Shaping a Minibinder for a DUF2188 Domain

A phenylalanine stands out from a strand of our target, offering a flat, nonpolar ring to whatever settles over it. The target is a DUF2188 domain-containing protein from Alphaproteobacteria, possibly just one domain of it, and our starting design is a minibinder of 72 residues. Every structure and every verdict on binding here comes from prediction, not measurement.

Target sequence: MAGVQYFVTRHKGQWMVALNCEYSGPYATEEEAIRVAVDAAYKEGNAGRDAQVLVQGHDHRFRNEWTYGRDPYPPPNRARAEG

Starting binder: QPDLDGMSAKELRKELESYLKKAKKMGDSLLINAFNSVLILVQDMDEDNEEFRKNIVGLAKYAIEQFEKAQQ

Backbone model:
């Protein structure tokens, strides 16, 4: 069964998203990078692929942060628009 | 497992390309995805950033672990 994984990793206090031969970034926050990765994974999931976002922790290991079809889209927003 | 922590960027790239060739022969799309992902990061490795180097090695170790599981 075809699947895709987006890897969110840190670089110089900023964040990068990698999938296959592409990457995007840097992003200023983990939340921003995760949002970019989740948006991409959502499109892949809608196209019929198993799609996941994995985020690298301080121990350099990866955790599953978001999985198409199991976690909400859009993902919960941590920052509120403030007047 | 190879000693990834001791490799230069050039050595690491060569090692990972070897794994990618094997993953392609297996037809394993997740392994191909993982090795391609680490290779693109190695391409832009900043030799001055030890944390980023360790993060790249961490992803390489993840990919190799997945490869070894698939070989069982």
């Amino acid at each position: 069964m075809a699947g895709v994984q987006y890897f969110v990793t840190r670089h110089k206090g900023q964040w990068m998203v990698a999938l296959n031969c592409e990457y995007s970034g840097p992003y200023a926050t983990e939340e921003e990078a995760i949002r970019v990765a989740v948006d991409a994974a959502y499109k892949e999931g809608n196209a019929g692929r198993d799609a996941q976002v994995l985020v690298q922790g301080h121990d350099h290991r990866f955790r599953n942060e978001w999985t198409y079809g199991r976690d909400p889209y859009p993902p919960p927003n941590r920052a509120r628009a403030e007047g | 497992q190879p000693d990834l922590d001791g490799m230069s960027a050039k050595e690491l790239r060569k090692e990972l390309e070897s794994y990618l060739k094997k993953a392609k022969k297996m037809g394993d799309s997740l392994l191909i995805n993982a090795f391609n992902s680490v290779l693109i990061l190695v391409q832009d490795m900043d030799e001055d950033n030890e944390e980023f180097r360790k993060n790249i090695v961490g992803l390489a170790k993840y990919a190799i672990e997945q490869f070894e599981k698939a070989q069982q």

That ring is the target's Phe7, and the binder meets it with Ser37 from its second helix and Leu59 and Tyr62 from its third. Each variant makes one substitution in the best binder so far, which we call the template.

Does the variant with glycine in place of Ile40 represent an improvement in binding to the target?

Result: No; predicted binding is neither better nor worse. Ile40, on the second helix, rests against the target's Cys21 and Tyr23. Glycine only grazes Tyr23, and the binder's Asn36 loses its hydrogen bond to the target's Asn20. Apparently these contacts contribute little, and the template stays.

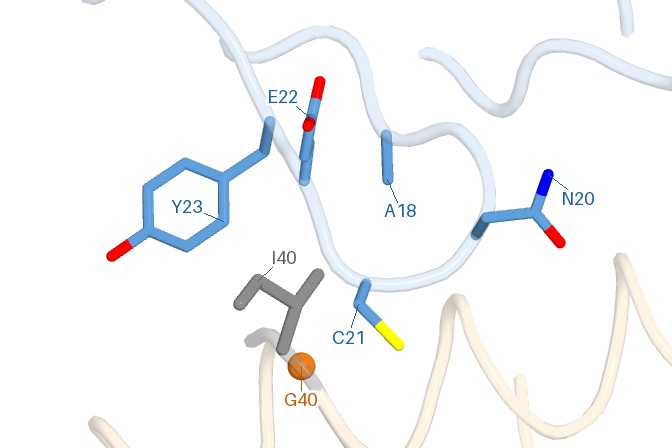
Glycine in place of Ile40, near the target's Cys21 and Tyr23, with the old side chain gray, the new residue orange and target residues blue. Here and below, any dashes link polar atoms that lie close in one sampled model; the text counts only contacts that most of the models share.

What's the verdict on proline in place of Gly58?

Result: Unfavourable, with far weaker predicted binding. Gly58, on the third helix, just brushes the target's Gln56 and His60, whereas proline presses against His60. Proline adds bulk and lacks the backbone amide hydrogen a helix uses, so crowding and distortion are both plausible causes.

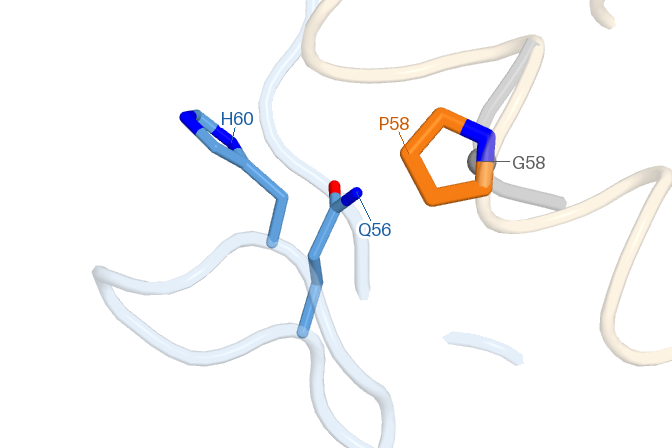
Proline in place of Gly58, beside the target's Gln56 and His60.

Compare the template with a variant carrying leucine in place of Ile40: which binds more tightly?

Result: Neither; they look equivalent in the prediction. Leucine keeps the contacts with the target's Cys21 and Tyr23 and adds Glu22, while the binder's Asn33 settles against the target's Asn20. With glycine and leucine both neutral, this position seems tolerant. We keep isoleucine.

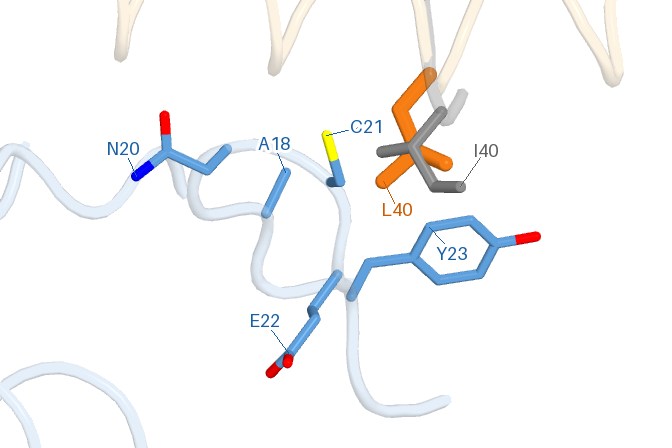
Leucine in place of Ile40, with the target's Cys21, Glu22 and Tyr23.

Is phenylalanine in place of Leu59 likely to strengthen binding?

Result: Yes, stronger binding is predicted. From the third helix, both side chains touch the target's Phe7 and Phe62, and the binder's Leu41 now also meets the target's Tyr23. Since position 59 keeps the same partners, the gain probably reflects fit: a broad aromatic ring can nestle against two others. This variant becomes the template.

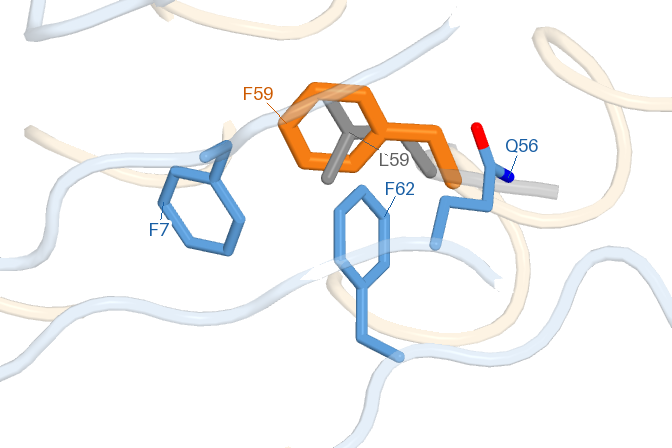
Phenylalanine in place of Leu59, with the target's Phe7, Gln56 and Phe62.

Does lysine in place of Asn33 give better affinity than the template has?

Result: No, far poorer predicted affinity. Asn33, on the second helix, hydrogen-bonds to the backbone of the target's Gln5 and lies against its Asn20. The lysine variant cannot be placed reliably on the target, so its contacts are unknown. A long, charged side chain may be hard to accommodate so near the target's backbone.

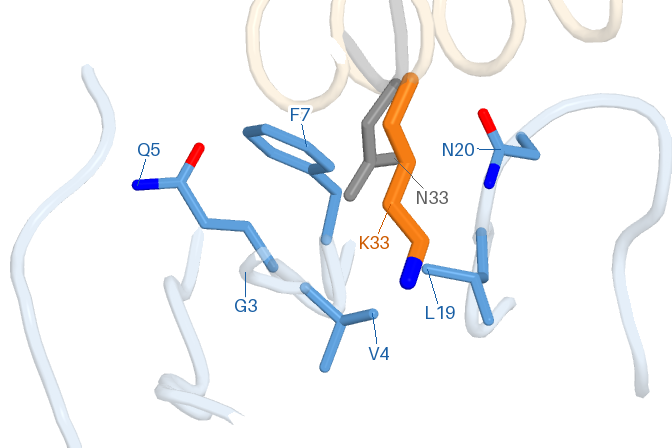
Lysine in place of Asn33, overlaid on the template's pose near the target's Gln5 and Asn20.

Does histidine in place of Asn33 represent an improvement?

Result: No; computed binding is about the same. Histidine keeps the bond to the target's Gln5 backbone, adds one to the Cys21 backbone, and touches Phe7, Ala18, Leu19 and Cys21. The binder's Ser37 and Tyr62 gain hydrogen bonds to the target's Tyr23 and Gln5, respectively. But Ser37 loses its contact with Phe7 and its backbone-to-backbone bond with the target's Asn20, and the binder's Asn36 no longer leans on Asn20. Gains and losses seem to cancel, and asparagine stays.

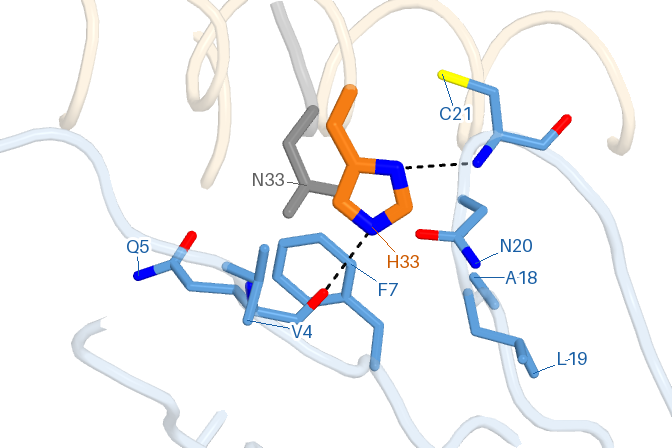
Histidine in place of Asn33, among the target's Gln5, Phe7, Ala18, Leu19 and Cys21.

What's the verdict on tryptophan in place of Glu51?

Result: Unfavourable; modelled binding is much weaker. Glu51, on the third helix, forms a salt bridge with the target's Arg10 in the template. With tryptophan, no trustworthy arrangement of the complex emerges. The missing negative charge, the bulky new ring or both could be responsible.

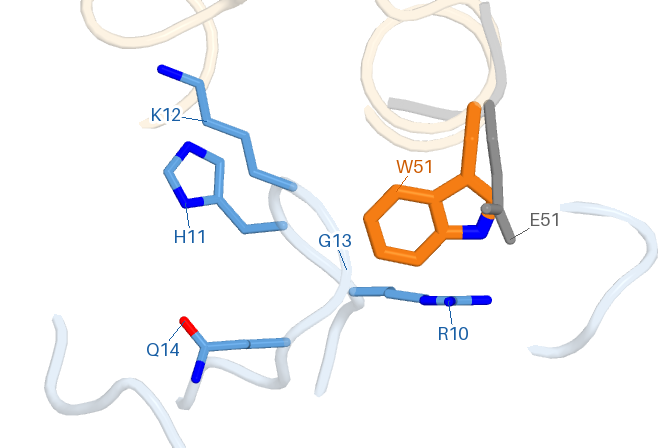
Tryptophan in place of Glu51, overlaid on the template's pose near the target's Arg10, His11 and Lys12.

Set the variant with aspartate in place of Leu30 beside the template: which binds more tightly?

Result: The template does, by prediction. Leu30, on the second helix, lies along the target's Gly3, Val4 and Gln5. Aspartate reaches only Gln5, and the binder's Leu41 loses touch with the target's Tyr23. A short, charged side chain is probably a poor cover for this largely nonpolar stretch of strand.

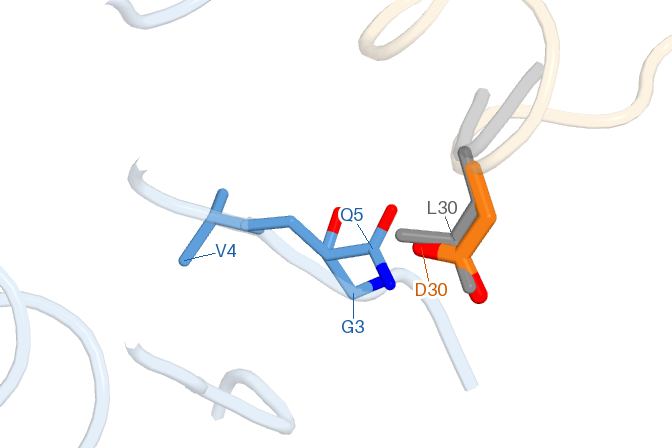
Aspartate in place of Leu30, with the target's Gly3, Val4 and Gln5.

Is glutamate in place of Tyr62 likely to strengthen binding?

Result: No, it is expected to weaken it greatly. The binder's Tyr62 sits against the target's Phe7, Leu54 and Phe62, all hydrophobic. Where the glutamate variant would sit is uncertain, but we can infer a double cost: the ring's packing goes, and a charge faces side chains that cannot compensate for it.

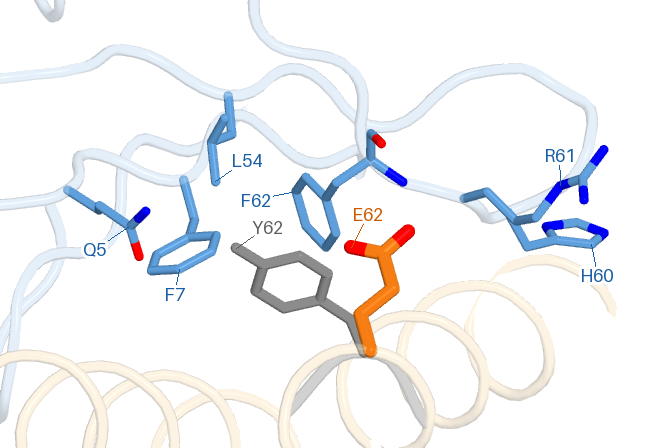
Glutamate in place of Tyr62, overlaid on the template's pose near the target's Phe7, Leu54 and Phe62.

Does alanine in place of Ile32 give this binder better affinity?

Result: No, poorer computed affinity. Ile32, on the second helix, only skims the target's Asn20, and alanine makes no consistent contact with the target. The contacts do not explain this loss.

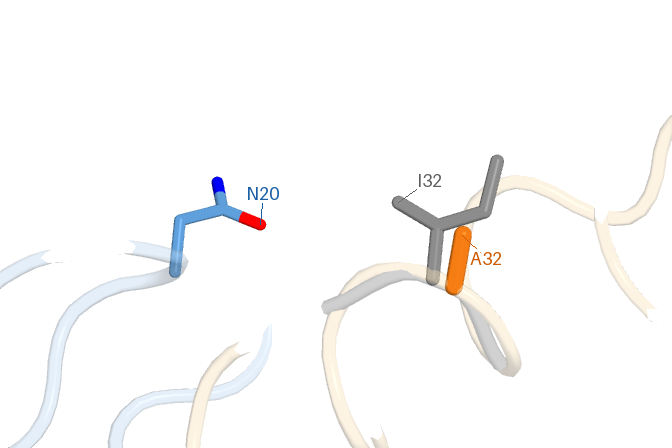
Alanine in place of Ile32, near the target's Asn20.

Does the variant with alanine in place of Phe59 improve on the template?

Result: No, a large predicted regression. Alanine still touches the target's Phe62 but no longer reaches Phe7. The binder's Leu41 shifts from the target's Tyr23 to Thr9, and the binder's Tyr62 gains a hydrogen bond to the target's Gln5. Neither appears to make up for the hollow a lone methyl group probably leaves.

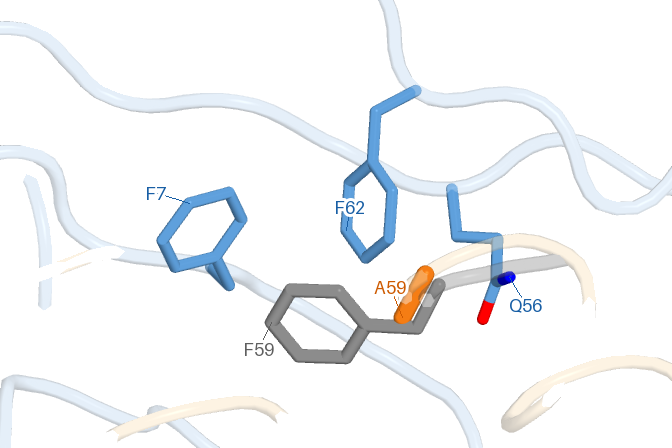
Alanine in place of Phe59, with the target's Phe7, Gln56 and Phe62.

What's the verdict on alanine in place of Gly58?

Result: Unfavourable, with weaker modelled binding. Like proline, alanine turns a glancing approach to the target's His60 into firm contact. Alanine normally suits a helix better than glycine, so this loss suggests a shortage of room, to which proline may have added backbone strain.

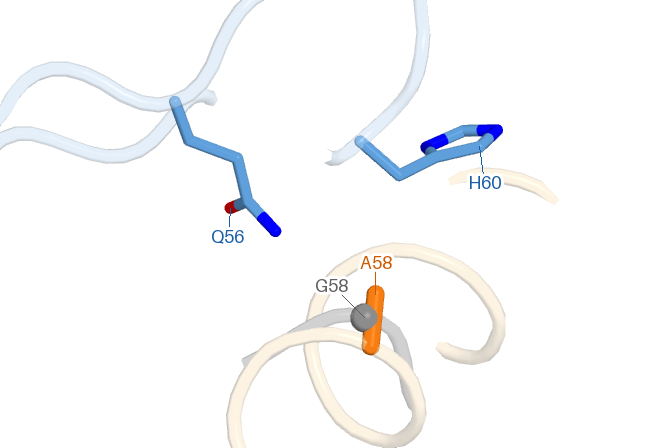
Alanine in place of Gly58, beside the target's Gln56 and His60.

Which binds more tightly, the template or the variant with histidine in place of Phe59?

Result: The template, by a wide predicted margin. Phenylalanine lies against the target's Phe7 and Phe62, while the histidine variant finds no dependable placement. Histidine is aromatic too, but smaller and polar, which suggests that a ring must also be hydrophobic to suit this patch.

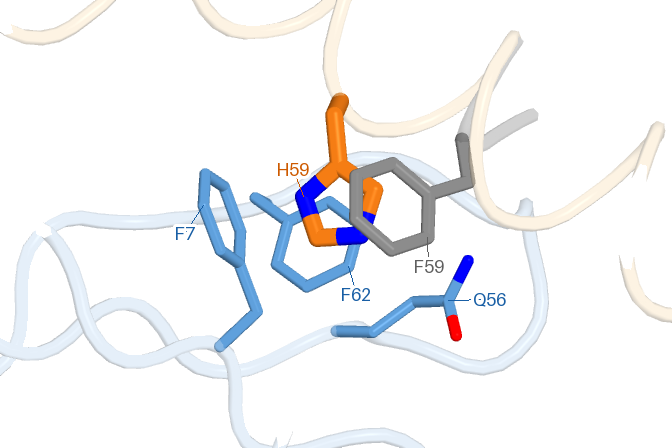
Histidine in place of Phe59, with the target's Phe7, Gln56 and Phe62.

Is glutamine in place of Leu41 likely to strengthen binding?

Result: No, it is predicted to weaken it. On the second helix, leucine's contact with the target's Tyr23 gives way to a hydrogen bond with its Thr9. The binder's Phe59 also reaches Thr9, but its Glu51 loses the salt bridge to the target's Arg10. The new bond may not repay the lost packing and charge pairing.

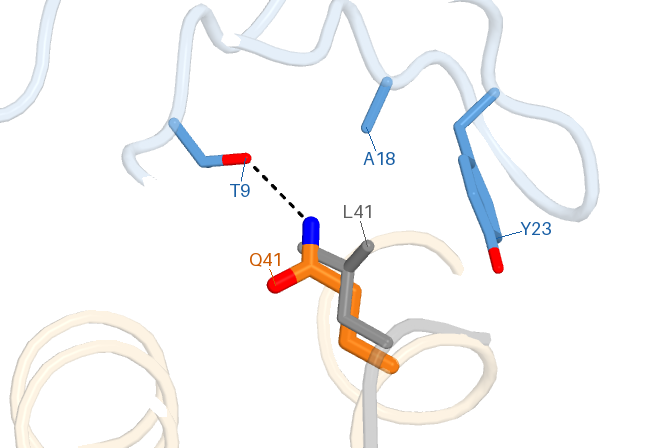
Glutamine in place of Leu41, with the target's Thr9, Ala18 and Tyr23.

Does phenylalanine in place of Leu41 give better affinity than the template has?

Result: Yes, better predicted affinity. The side chain leaves the target's Tyr23 and spreads over its Thr9, His11, Met16 and Ala18. The binder's Ile40 gains contact with the target's Glu22, while the binder's Asp44 loses its hydrogen bond to Tyr23. A flat ring seems to cover these strands well enough to outweigh that loss. This is our new template, carrying Phe41 and Phe59.

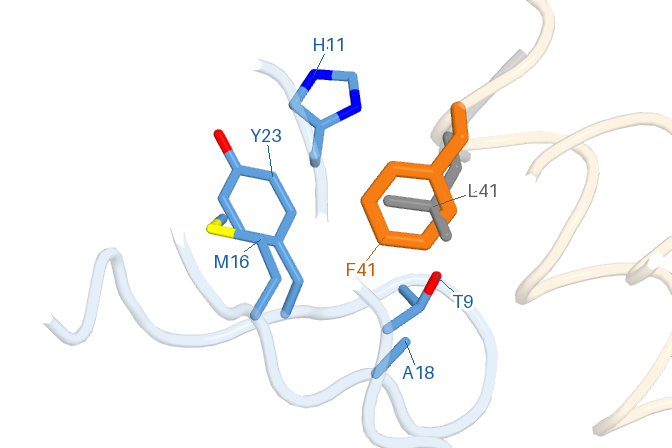
Phenylalanine in place of Leu41, with the target's Thr9, His11, Met16, Ala18 and Tyr23.

Does methionine in place of Phe41 represent an improvement?

Result: No, a regression in computed binding. Methionine touches the target's Thr9 and Tyr23 but gives up His11, Met16 and Ala18. Since leucine also trails phenylalanine, being hydrophobic appears insufficient here; the ring's breadth and rigidity probably matter.

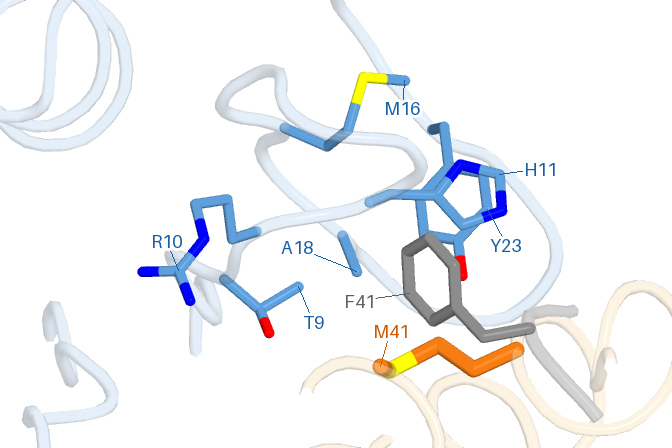
Methionine in place of Phe41, with the target's Thr9, His11, Met16, Ala18 and Tyr23.

What's the verdict on methionine in place of Phe59?

Result: Unfavourable, with weaker binding expected. Methionine retains the target's Phe7 and Phe62 and even adds Thr9. However, the binder's Asn33 loses a hydrogen bond to the target's Asn20 backbone, and the binder's Phe41 parts from the target's His11. A flexible chain may fit the aromatic pair less well than a ring, despite touching more residues.

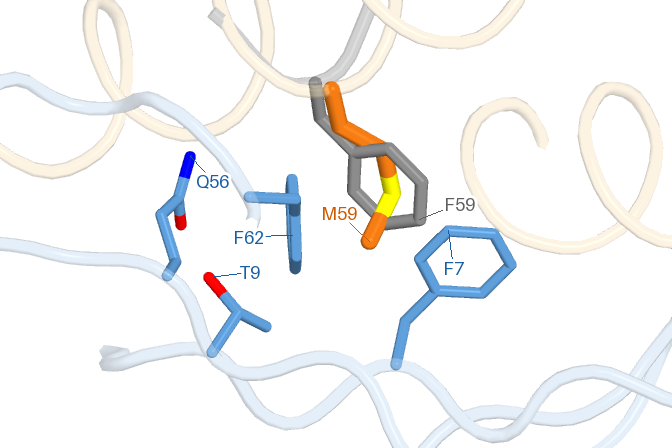
Methionine in place of Phe59, with the target's Phe7, Thr9 and Phe62.

Compare the template with a variant carrying tyrosine in place of Asn55: which binds more tightly?

Result: The tyrosine variant, in the prediction. Asn55, on the third helix, hydrogen-bonds to the target's His60 and Arg10 backbone. Tyrosine instead lies against both residues and hydrogen-bonds to the target's His58, keeping the packing and backbone bond with its Gln56. The binder's Glu51 gains a hydrogen bond to His60, and its Phe59 reaches the target's Thr9. A broad ring with a polar tip plausibly suits these polar surroundings, and we keep it.

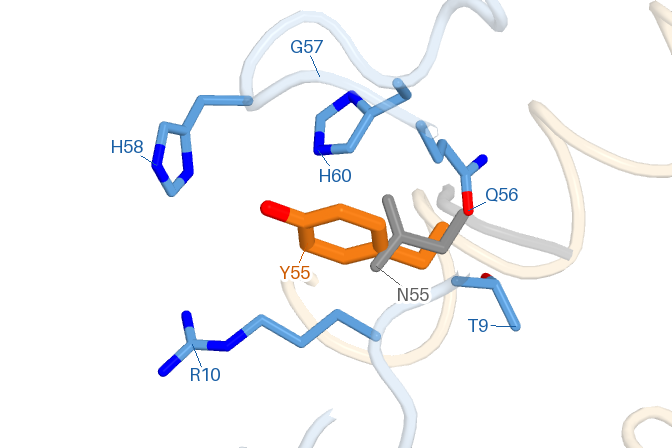
Tyrosine in place of Asn55, with the target's Arg10, Gln56, His58 and His60.

The best design overall therefore has phenylalanine in place of Leu41, tyrosine in place of Asn55 and phenylalanine in place of Leu59. It is predicted to bind far better than the starting design, and its interface is modelled with confidence.

Final binder: QPDLDGMSAKELRKELESYLKKAKKMGDSLLINAFNSVLIFVQDMDEDNEEFRKYIVGFAKYAIEQFEKAQQ

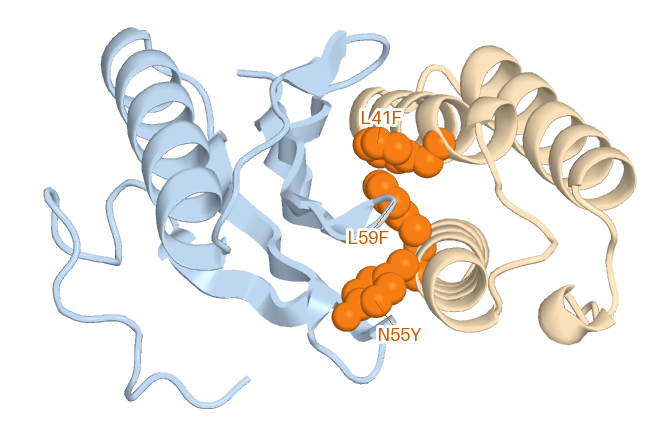
The whole final complex, with the target pale blue, the binder pale orange and the side chains that differ from the start as orange spheres.

So what does this target want from a binder? The predictions favour aromatic rings laid across its strands. At binder position 59, phenylalanine covers the target's Phe7, Thr9 and Phe62, and outranks leucine, methionine and especially alanine and histidine. At binder position 41, phenylalanine spans the target's Thr9, His11, Met16 and Ala18, ahead of leucine, methionine and glutamine. At binder position 55, tyrosine supplies both packing and a hydrogen bond to the target's His58.

Around that core, the predictions favour keeping the binder's Tyr62 and Leu30 on their largely nonpolar patches, Gly58 where room seems scarce, and Glu51 and Ile32, although each of those last two faces only one alternative. Binder position 33 accepts asparagine or histidine, both able to bond to the target's backbone, and position 40 appears forgiving. The changes to avoid, by these predictions, are acidic side chains at 30 or 62, lysine at 33, tryptophan at 51, added bulk at 58, and a small or polar side chain at 59, facing the target's Phe7.